# Reviewing a nanobody against a Roseovarius DUF3253 protein

Target, the DUF3253 domain-containing protein from Roseovarius sp.: MARYLWAMSVTRERIAEEVVRLCEARGPGKTVCPSEVARALEAGEAAWRALMPEVREVAVALAREGRIAVYRKGRVVSDPEAGGPIRLGLPRG

Starting nanobody, numbered sequentially along the chain: QVQLVESGGGSVQPGESLRLSCQASGRISNLVSMAWYRQAPGKQRELVARISTEGQIAYGDSAWGRFTISRDNTRNTVYLQMTSLNVEDTAVYYCNGVFRKVPGSLNFDDYWGRGTQVTVSS

Computed backbone of the complex, before any changes:
């Protein structure tokens, strides 16, 4: 498959690192759109859009671990199961 | 194989305080976070507070400014100190434990306690 190298270079660990990096860079009280994470990891629109489901899954895993928090309409959510926009940020402690 | 046991629930009047405890036991070496959730009748379960084994804390909107989550020295027990309780805080409070399935992975198992009732009524 032409994208074998891409799959190898964009692991769940890489996604997790980028999520944390962007949330930390954005700072407390502010949030990052999941597409910002995807675009930081993949240059082409088709490629970063294809990464979006994995970015969402990794973000939810990081939130369950307590490393970040998931927000919807400015509120912390614990179960972002349904579709719809979410944002990512540092936990509000 | 993992047990989470809540305690400290009860009936109180508005303005009073309660301290909930949750003790994790069994095979807990892969624990990564513990949390308090609550569910009032007819409502969806909501996050109250989470604390990671690395000490990171997240409060839900309902807890902000009134509740404090903490861990003991062994990190097997978490507490929820609830102050300024009001009738809207009436719910079953559940302990949640999140465990890594495989070292280094982002795949987790959730374990839940049976819950402890908190009732605030005048």
């Amino acid at each position: 498959m032409a994208r074998y190298l891409w799959a190898m270079s964009v692991t769940r660990e890489r996604i997790a690192e980028e999520v944390v990096r962007l949330c930390e860079a954005r700072g407390p009280g502010k949030t990052v759109c999941p597409s910002e994470v995807a675009r930081a990891l993949e240059a082409g629109e088709a490629a970063w859009r294809a990464l979006m489901p994995e970015v969402r899954e990794v973000a939810v895993a990081l939130a369950r671990e307590g490393r970040i928090a998931v927000y919807r309409k400015g509120r912390v959510v614990s179960d972002p199961e349904a579709g719809g926009p979410i944002r990512l940020g540092l936990p509000r402690g | 194989q993992v047990q989470l046991v809540e305690s400290g629930g009860g009936s109180v009047q508005p303005g009073e305080s309660l301290r909930l405890s949750c003790q994790a036991s069994g095979r807990i070496s892969n624990l990564v976070s513990m949390a308090w959730y609550r569910q009032a009748p007819g409502k969806q379960r909501e996050l109250v507070a989470r604390i990671s084994t690395e000490g990171q804390i997240a409060y839900g909107d309902s807890a902000w400014g009134r509740f404090t989550i903490s861990r003991d020295n062994t990190r097997n027990t978490v507490y929820l100190q609830m102050t300024s309780l009001n009738v809207e805080d009436t719910a079953v409070y559940y302990c949640n434990g999140v465990f890594r399935k495989v070292p280094g992975s982002l795949n987790f198992d959730d374990y839940w306690g049976r819950g402890t009732q908190v009732t605030v009524s005048s």

All structures and outcomes here reflect how a computational model sees the interface, and none comes from an experiment.

## CDR2 and the target's C-terminal tail

The first design makes the replacement Ile57→Trp in the nanobody's CDR2, and comes out behind the starting sequence in the prediction. Isoleucine rests against target Gly93. Tryptophan also reaches target Arg92 and forms a main-chain hydrogen bond with it, but binder Tyr59 loses its contact with Gly93, so the large ring may gain ground at a neighbour's expense. The starting sequence remains the reference, the best design so far, on which the next is built.

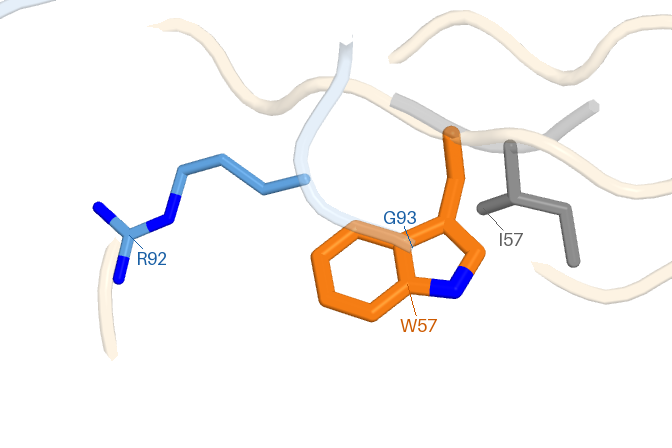
Ile57→Trp beside Arg92 and Gly93, with the old side chain in gray, the new one in orange and target residues in blue. Throughout, dashed lines are the polar contacts of just the one model drawn; the text follows the consensus of the predictions, so the two can differ.

## Around target Arg64, Glu65 and Arg67

With Arg50→Asp + Asp109→Tyr, in CDR2 and CDR3, predicted binding is much weaker. Binder Arg50 lies against target Arg64 and hydrogen-bonds to its backbone, whereas binder Asp109 only grazes it. The variant has no reliable placement. Aspartate lacks arginine's reach and hydrogen-bond donors, a plausible cause, although the two replacements cannot be separated.

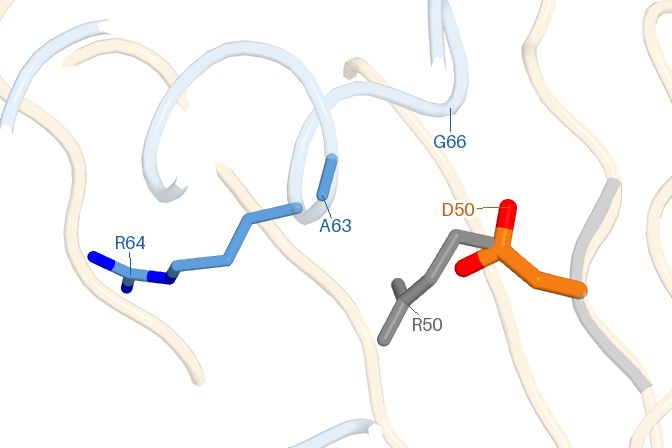
Arg50→Asp, overlaid on the reference pose near target Ala63, Arg64 and Gly66.

The CDR2 pair Ser52→Leu + Ala58→Met is predicted to impair binding severely. In the reference, the serine brushes target Glu65 and Gly66, and the alanine touches target Pro91. With both enlarged, the model finds no convincing complex, perhaps because one or both run out of room.

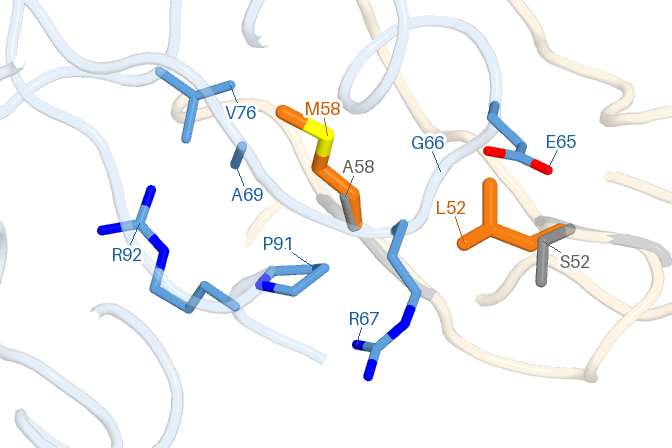
Ser52→Leu + Ala58→Met, overlaid on the reference pose by target Glu65, Gly66, Val76 and Pro91.

In CDR1, Ser33→Arg makes the modelled interaction far weaker. Serine hydrogen-bonds to the backbone of target Arg64 and sits against target Glu65. A residue so near the target's main chain probably has little space for arginine, though the variant's position is too uncertain to show new contacts.

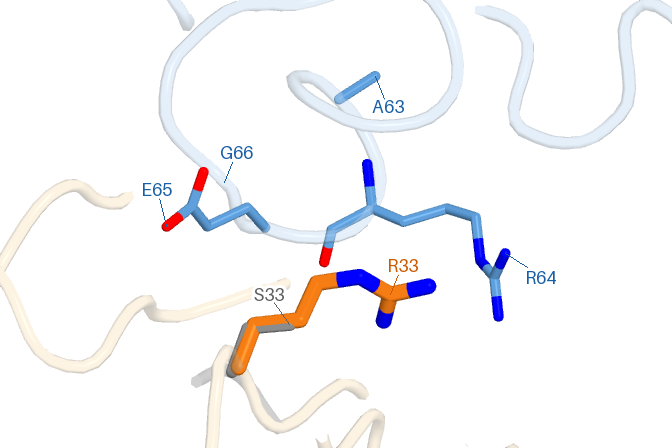
Ser33→Arg, superimposed on the reference pose beside target Ala63 to Gly66.

Val32→Tyr + Arg100→Lys, spanning CDR1 and CDR3, falls far behind in the prediction. Both original residues engage target Glu65, valine through packing and arginine through a salt bridge. No dependable pose remains. Lysine keeps the charge, so the ring's bulk or an altered salt-bridge geometry may be responsible.

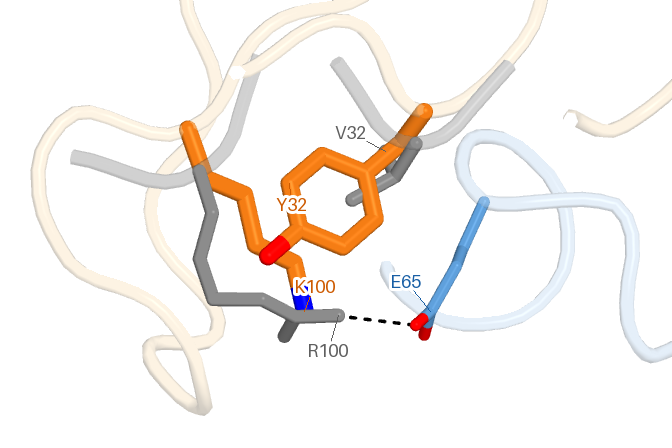
Val32→Tyr + Arg100→Lys with target Glu65.

For Val98→Glu in CDR3, predicted binding is much weaker. Valine lies against target Arg64, and an acid might seem a natural partner for that arginine, yet the model can no longer place the nanobody reliably. The site may need a nonpolar surface, since burying a carboxylate is costly unless its partners are well aligned.

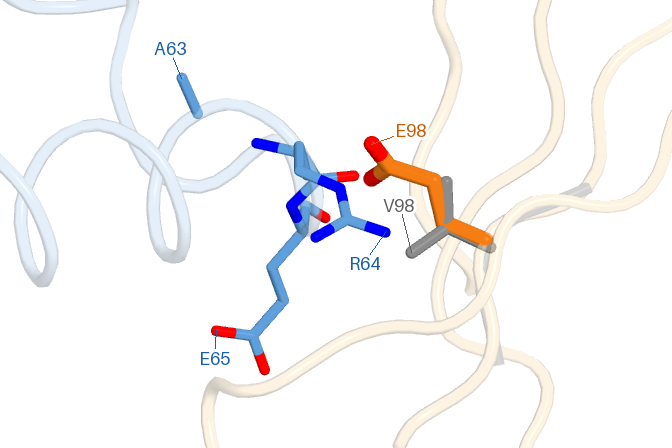
Val98→Glu, overlaid on the reference pose next to target Ala63, Arg64 and Glu65.

Gln56→Asp in CDR2 leaves predicted binding about the same. Glutamine leans on target Arg67, while the shorter aspartate only skims Gly66 and Arg67 and forms no salt bridge. Binder Asp61 gains a hydrogen bond to the backbone of target Val76, and binder Ile57 stops packing against target Gly93. These shifts may cancel, and the replacement is not kept.

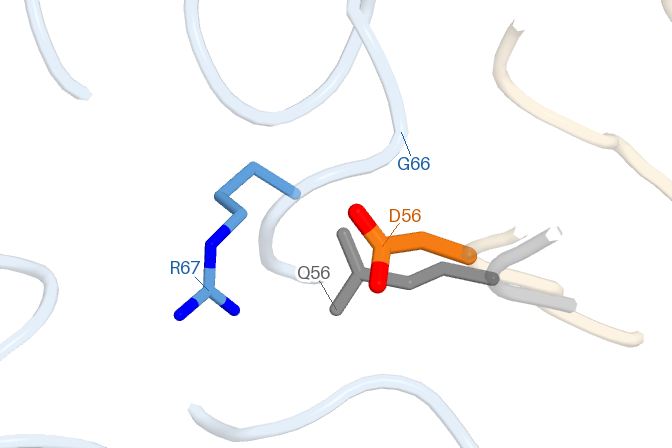
Gln56→Asp beside target Gly66 and Arg67.

Back in CDR1, Val32→His is predicted to impair binding greatly. Valine's contact with target Glu65 gives way to a complex too uncertain to interpret. Because this replacement stands alone, it suggests that a ring fits poorly here, which could also account for the earlier tyrosine result.

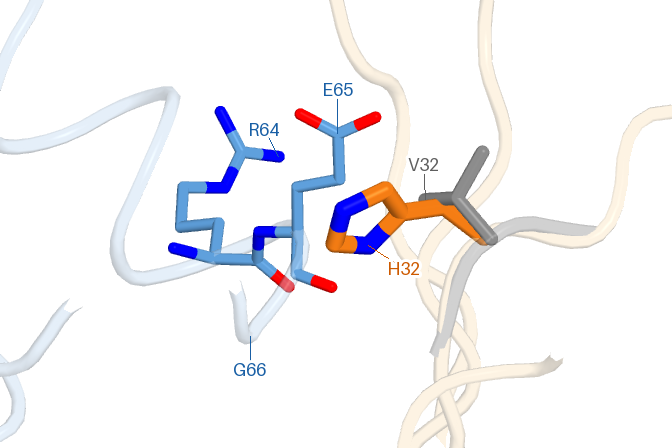
Val32→His, superimposed on the reference pose near target Arg64, Glu65 and Gly66.

The CDR3 design Phe99→Tyr + Phe108→Tyr comes out ahead in the prediction and becomes the reference. Binder Tyr108 preserves the ring's packing against target Ala61, Arg64 and Glu65 and adds a hydrogen bond to Glu65. Position 99 makes no consistent target contact before or after. Farther off, binder Asp61 now touches target Val76 and bonds to its backbone. A hydroxyl meeting a carboxylate is the likeliest benefit, but neither tyrosine is tested alone.

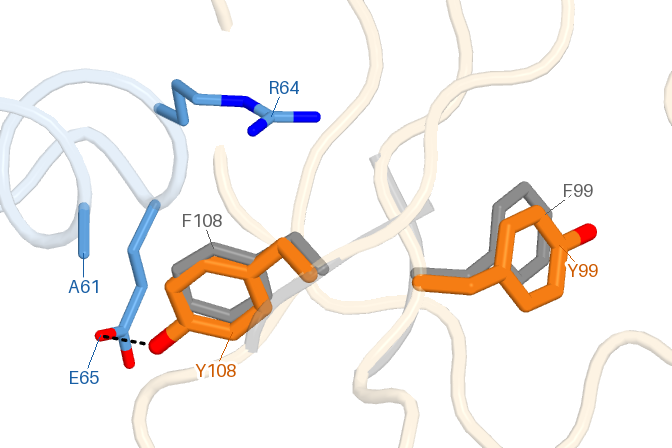
Phe99→Tyr + Phe108→Tyr with target Ala61, Arg64 and Glu65.

With Val32→Leu + Asn107→Ser, in CDR1 and CDR3, the modelled interaction gets much weaker. Leucine still touches target Glu65, and neither residue at 107 holds a steady contact. Binder Tyr108 trades its hydrogen bond to Glu65 for one to target Arg64, binder Asp61 leaves target Val76, and binder Ile57 gains a main-chain bond to target Gly93. Leucine may nudge the interface out of alignment, but these contacts hardly explain so large a drop.

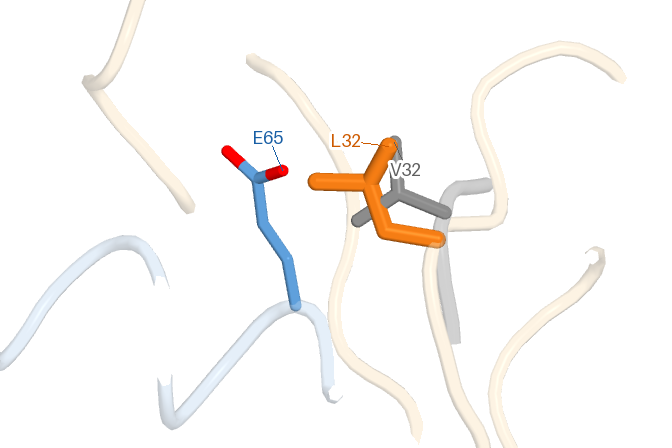
Val32→Leu against target Glu65.

Ser33→Thr + Gln56→Pro, in CDR1 and CDR2, lands far behind in the prediction. The original residues meet target Arg64 and Glu65, and target Arg67, respectively, while the variant cannot be docked with confidence. Threonine retains a hydroxyl but adds a methyl that may crowd the site, and proline may distort its loop. Either could be the cause.

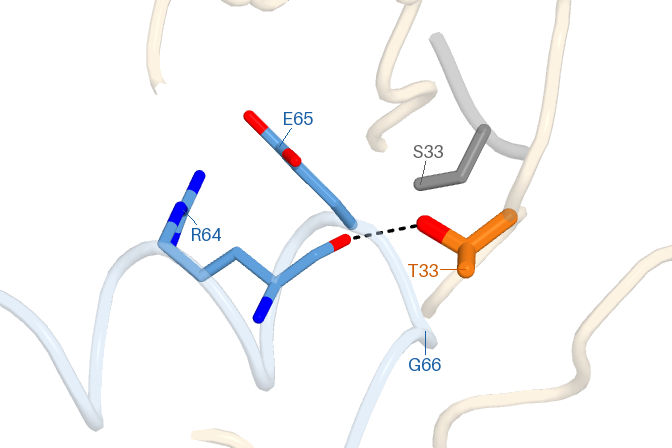
Ser33→Thr near target Arg64, Glu65 and Gly66.

Combining Ser33→Asn + Asp110→Asn, in CDR1 and CDR3, makes predicted binding far weaker. Both original residues hold target Arg64, the serine by its backbone and the aspartate by its charge. No trustworthy pose emerges, plausibly because the design enlarges one partner while neutralizing the other.

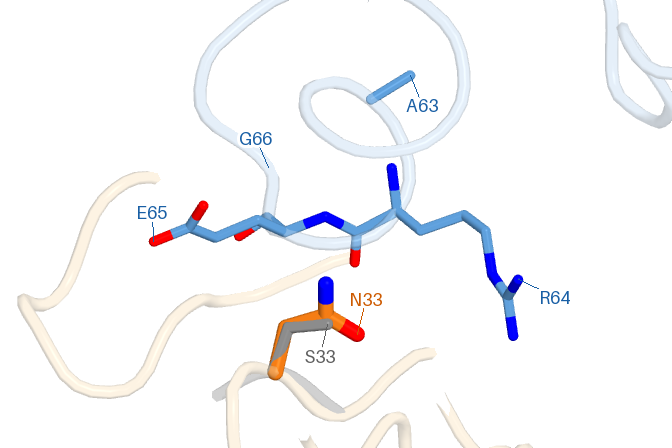
Ser33→Asn, overlaid on the reference pose along target Ala63 to Gly66.

## Target Pro91 and the nearby backbone

Ala58→Leu in CDR2 is predicted to improve binding and is carried forward. Alanine touches only target Pro91, whereas leucine extends to target Ala69 and Val76 as well, apparently filling a hydrophobic patch. Binder Ile57 and Leu106 gain main-chain hydrogen bonds with target Gly93 and Arg12, respectively. The gain comes even though binder Asp61 releases Val76 and binder Tyr108 stops packing against target Arg64.

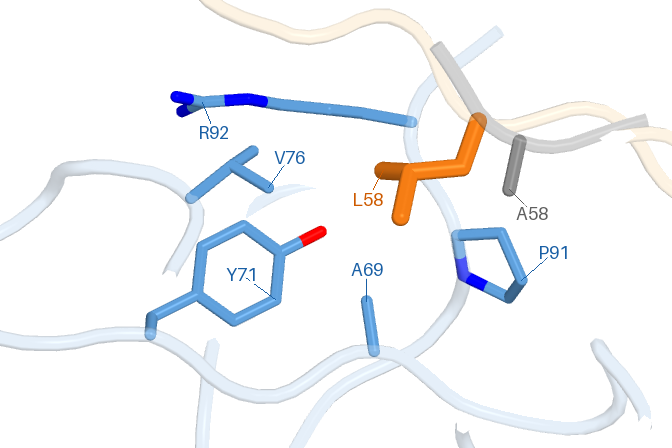
Ala58→Leu among target Ala69, Tyr71, Val76, Pro91 and Arg92.

Tried alone on this reference, Ser33→Asn leaves the modelled interaction much weaker. Asparagine hydrogen-bonds to the backbone of target Arg64 and Glu65 but gives up serine's packing against Glu65. Binder Arg50 loses its own bond to the Arg64 backbone, and binder Leu106 its bond to target Arg12. Fresh packing elsewhere does not compensate. As with arginine and threonine, the likely difficulty is a side chain larger than serine in a tight space.

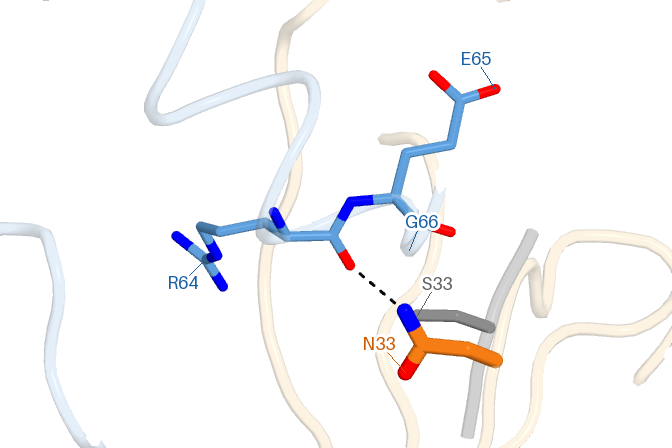
Ser33→Asn beside target Arg64, Glu65 and Gly66.

Leu58→Tyr in CDR2 comes out far behind in the prediction. Tyrosine keeps the contact with target Pro91 but abandons target Ala69 and Val76, instead touching Gly66 and bonding to the backbone of Ala63. Binder Ile57 also loses its hold on target Gly93, and binder Leu106 its bond to target Arg12. The long, rigid ring seems unable to occupy the patch that leucine fills.

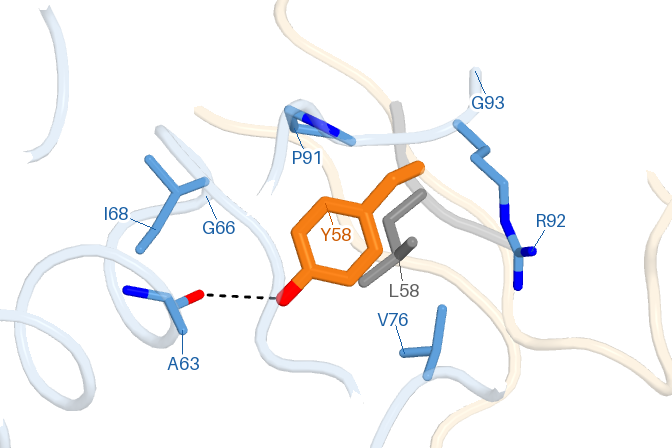
Leu58→Tyr with target Ala63, Gly66, Val76 and Pro91.

## CDR2 and CDR3 at target Arg12, Arg64 and Arg67

Predicted binding is stronger with Gln56→Tyr + Leu106→Ile, which becomes the reference. In CDR2, glutamine's hydrogen bond to the backbone of target Arg67 gives way to tyrosine packing against that residue, and aromatic rings often pair well with arginine. In CDR3, isoleucine retains the main-chain bond and packing with target Arg12, while touching target Val58 in place of Ala16. Binder Asn107 gains a hydrogen bond to Arg12, and the backbone of binder Tyr108 gains one to target Arg64. Either replacement, or both, may supply the benefit.

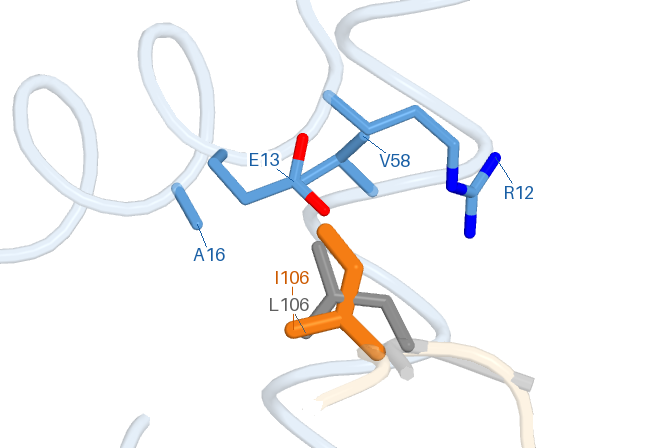
Leu106→Ile among target Arg12, Glu13, Ala16 and Val58.

Asp110→Glu in CDR3 comes out roughly level in the prediction and is not adopted. The longer acid preserves the salt bridge with target Arg64 and adds packing there, but the backbones of binder Ile106 and Tyr108 lose their bonds to target Arg12 and Arg64. Charge appears to matter more here than exact length.

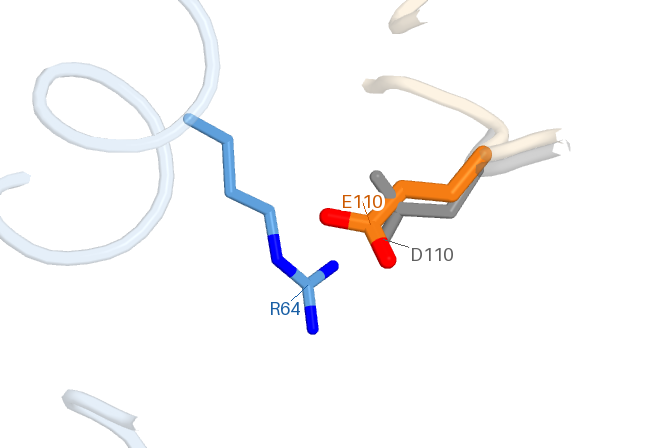
Asp110→Glu with target Arg64.

Val98→Glu + Asp109→Pro, both in CDR3, is predicted to impair binding severely. Valine presses against target Arg64 and the aspartate scarcely reaches it, while the variant settles into no credible pose. Glutamate alone has this effect on the starting sequence, so the design says little about proline.

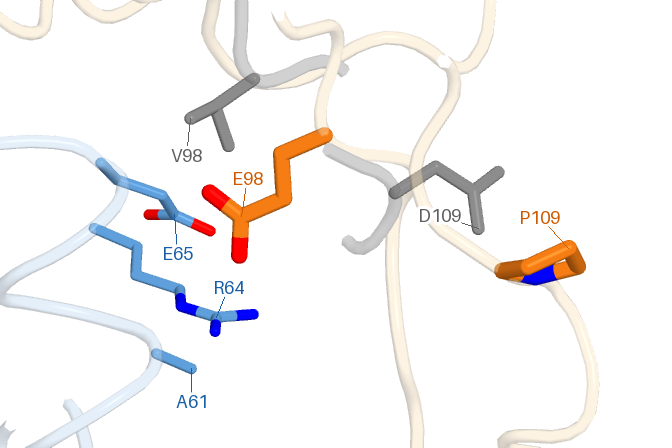
Val98→Glu + Asp109→Pro near target Ala61, Arg64 and Glu65.

With Ser52→Asn + Asp109→Gln, in CDR2 and CDR3, the modelled interaction is essentially unchanged, and the reference stays. Asparagine keeps serine's contact with target Gly66 and adds hydrogen bonds to the backbone of Glu65 and Gly66, while position 109 loses its faint touch on target Arg64. Binder Glu54 and Tyr56 gain a salt bridge and a hydrogen bond, respectively, with target Arg67. Binder Ile106 and Asn107 lose their bonds to target Arg12, which may offset those gains.

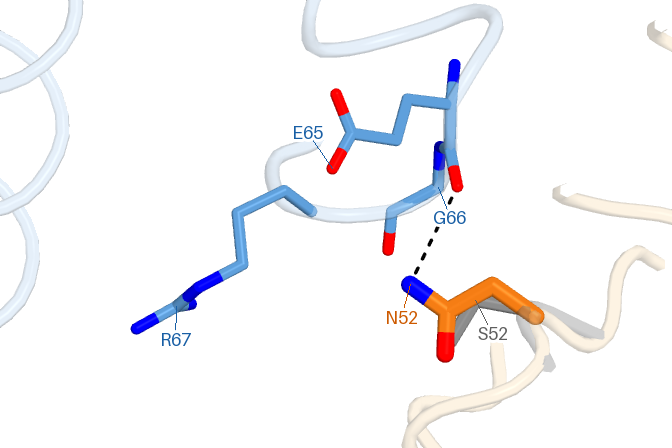
Ser52→Asn beside target Glu65, Gly66 and Arg67.

## The whole interface

The best design carries Gln56→Tyr + Ala58→Leu + Phe99→Tyr + Leu106→Ile + Phe108→Tyr. Its predicted binding is far stronger than that of the starting nanobody, and its interface is modelled with confidence.

Final sequence: QVQLVESGGGSVQPGESLRLSCQASGRISNLVSMAWYRQAPGKQRELVARISTEGYILYGDSAWGRFTISRDNTRNTVYLQMTSLNVEDTAVYYCNGVYRKVPGSINYDDYWGRGTQVTVSS

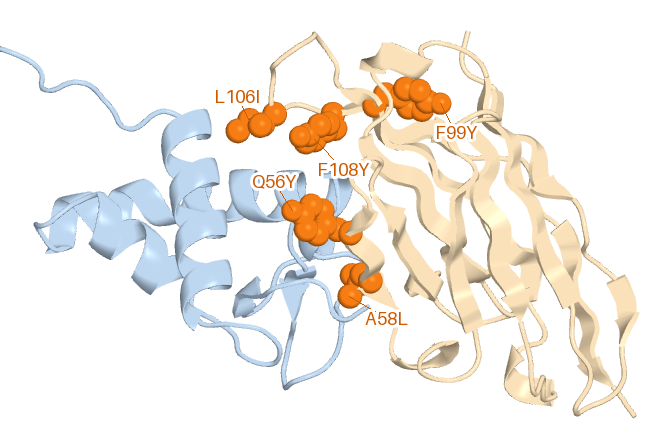
The final complex, with the target in pale blue, the binder in pale orange and side chains that differ from the start as orange spheres.

The predictions favor a close fit around target Arg64 and Glu65. On the binder, that means a small hydrogen-bonding serine at 33, compact valines at 32 and 98, Arg50 reaching the target backbone, and either acid at 110. Tyrosine appears to suit 108, where it combines ring packing with a hydrogen bond to Glu65.

The clearest predicted gain is a medium-sized aliphatic side chain, leucine, at binder position 58, facing target Ala69, Val76 and Pro91. On either side, binder Ile57 and Tyr59 pair their backbones with the target's tail. Binder Tyr56 against target Arg67 and binder Ile106 against target Arg12 and Val58 are supported as a pair.

The predictions disfavor larger residues at binder positions 32 and 33, glutamate at 98, tryptophan at 57 and tyrosine at 58. Paired replacements also advise caution about removing Arg50 or the charge at 110. Extra hydrogen bonds alone do not ensure stronger predicted binding, and the favored designs add contacts while keeping the fit around target Arg64 and Glu65 largely intact.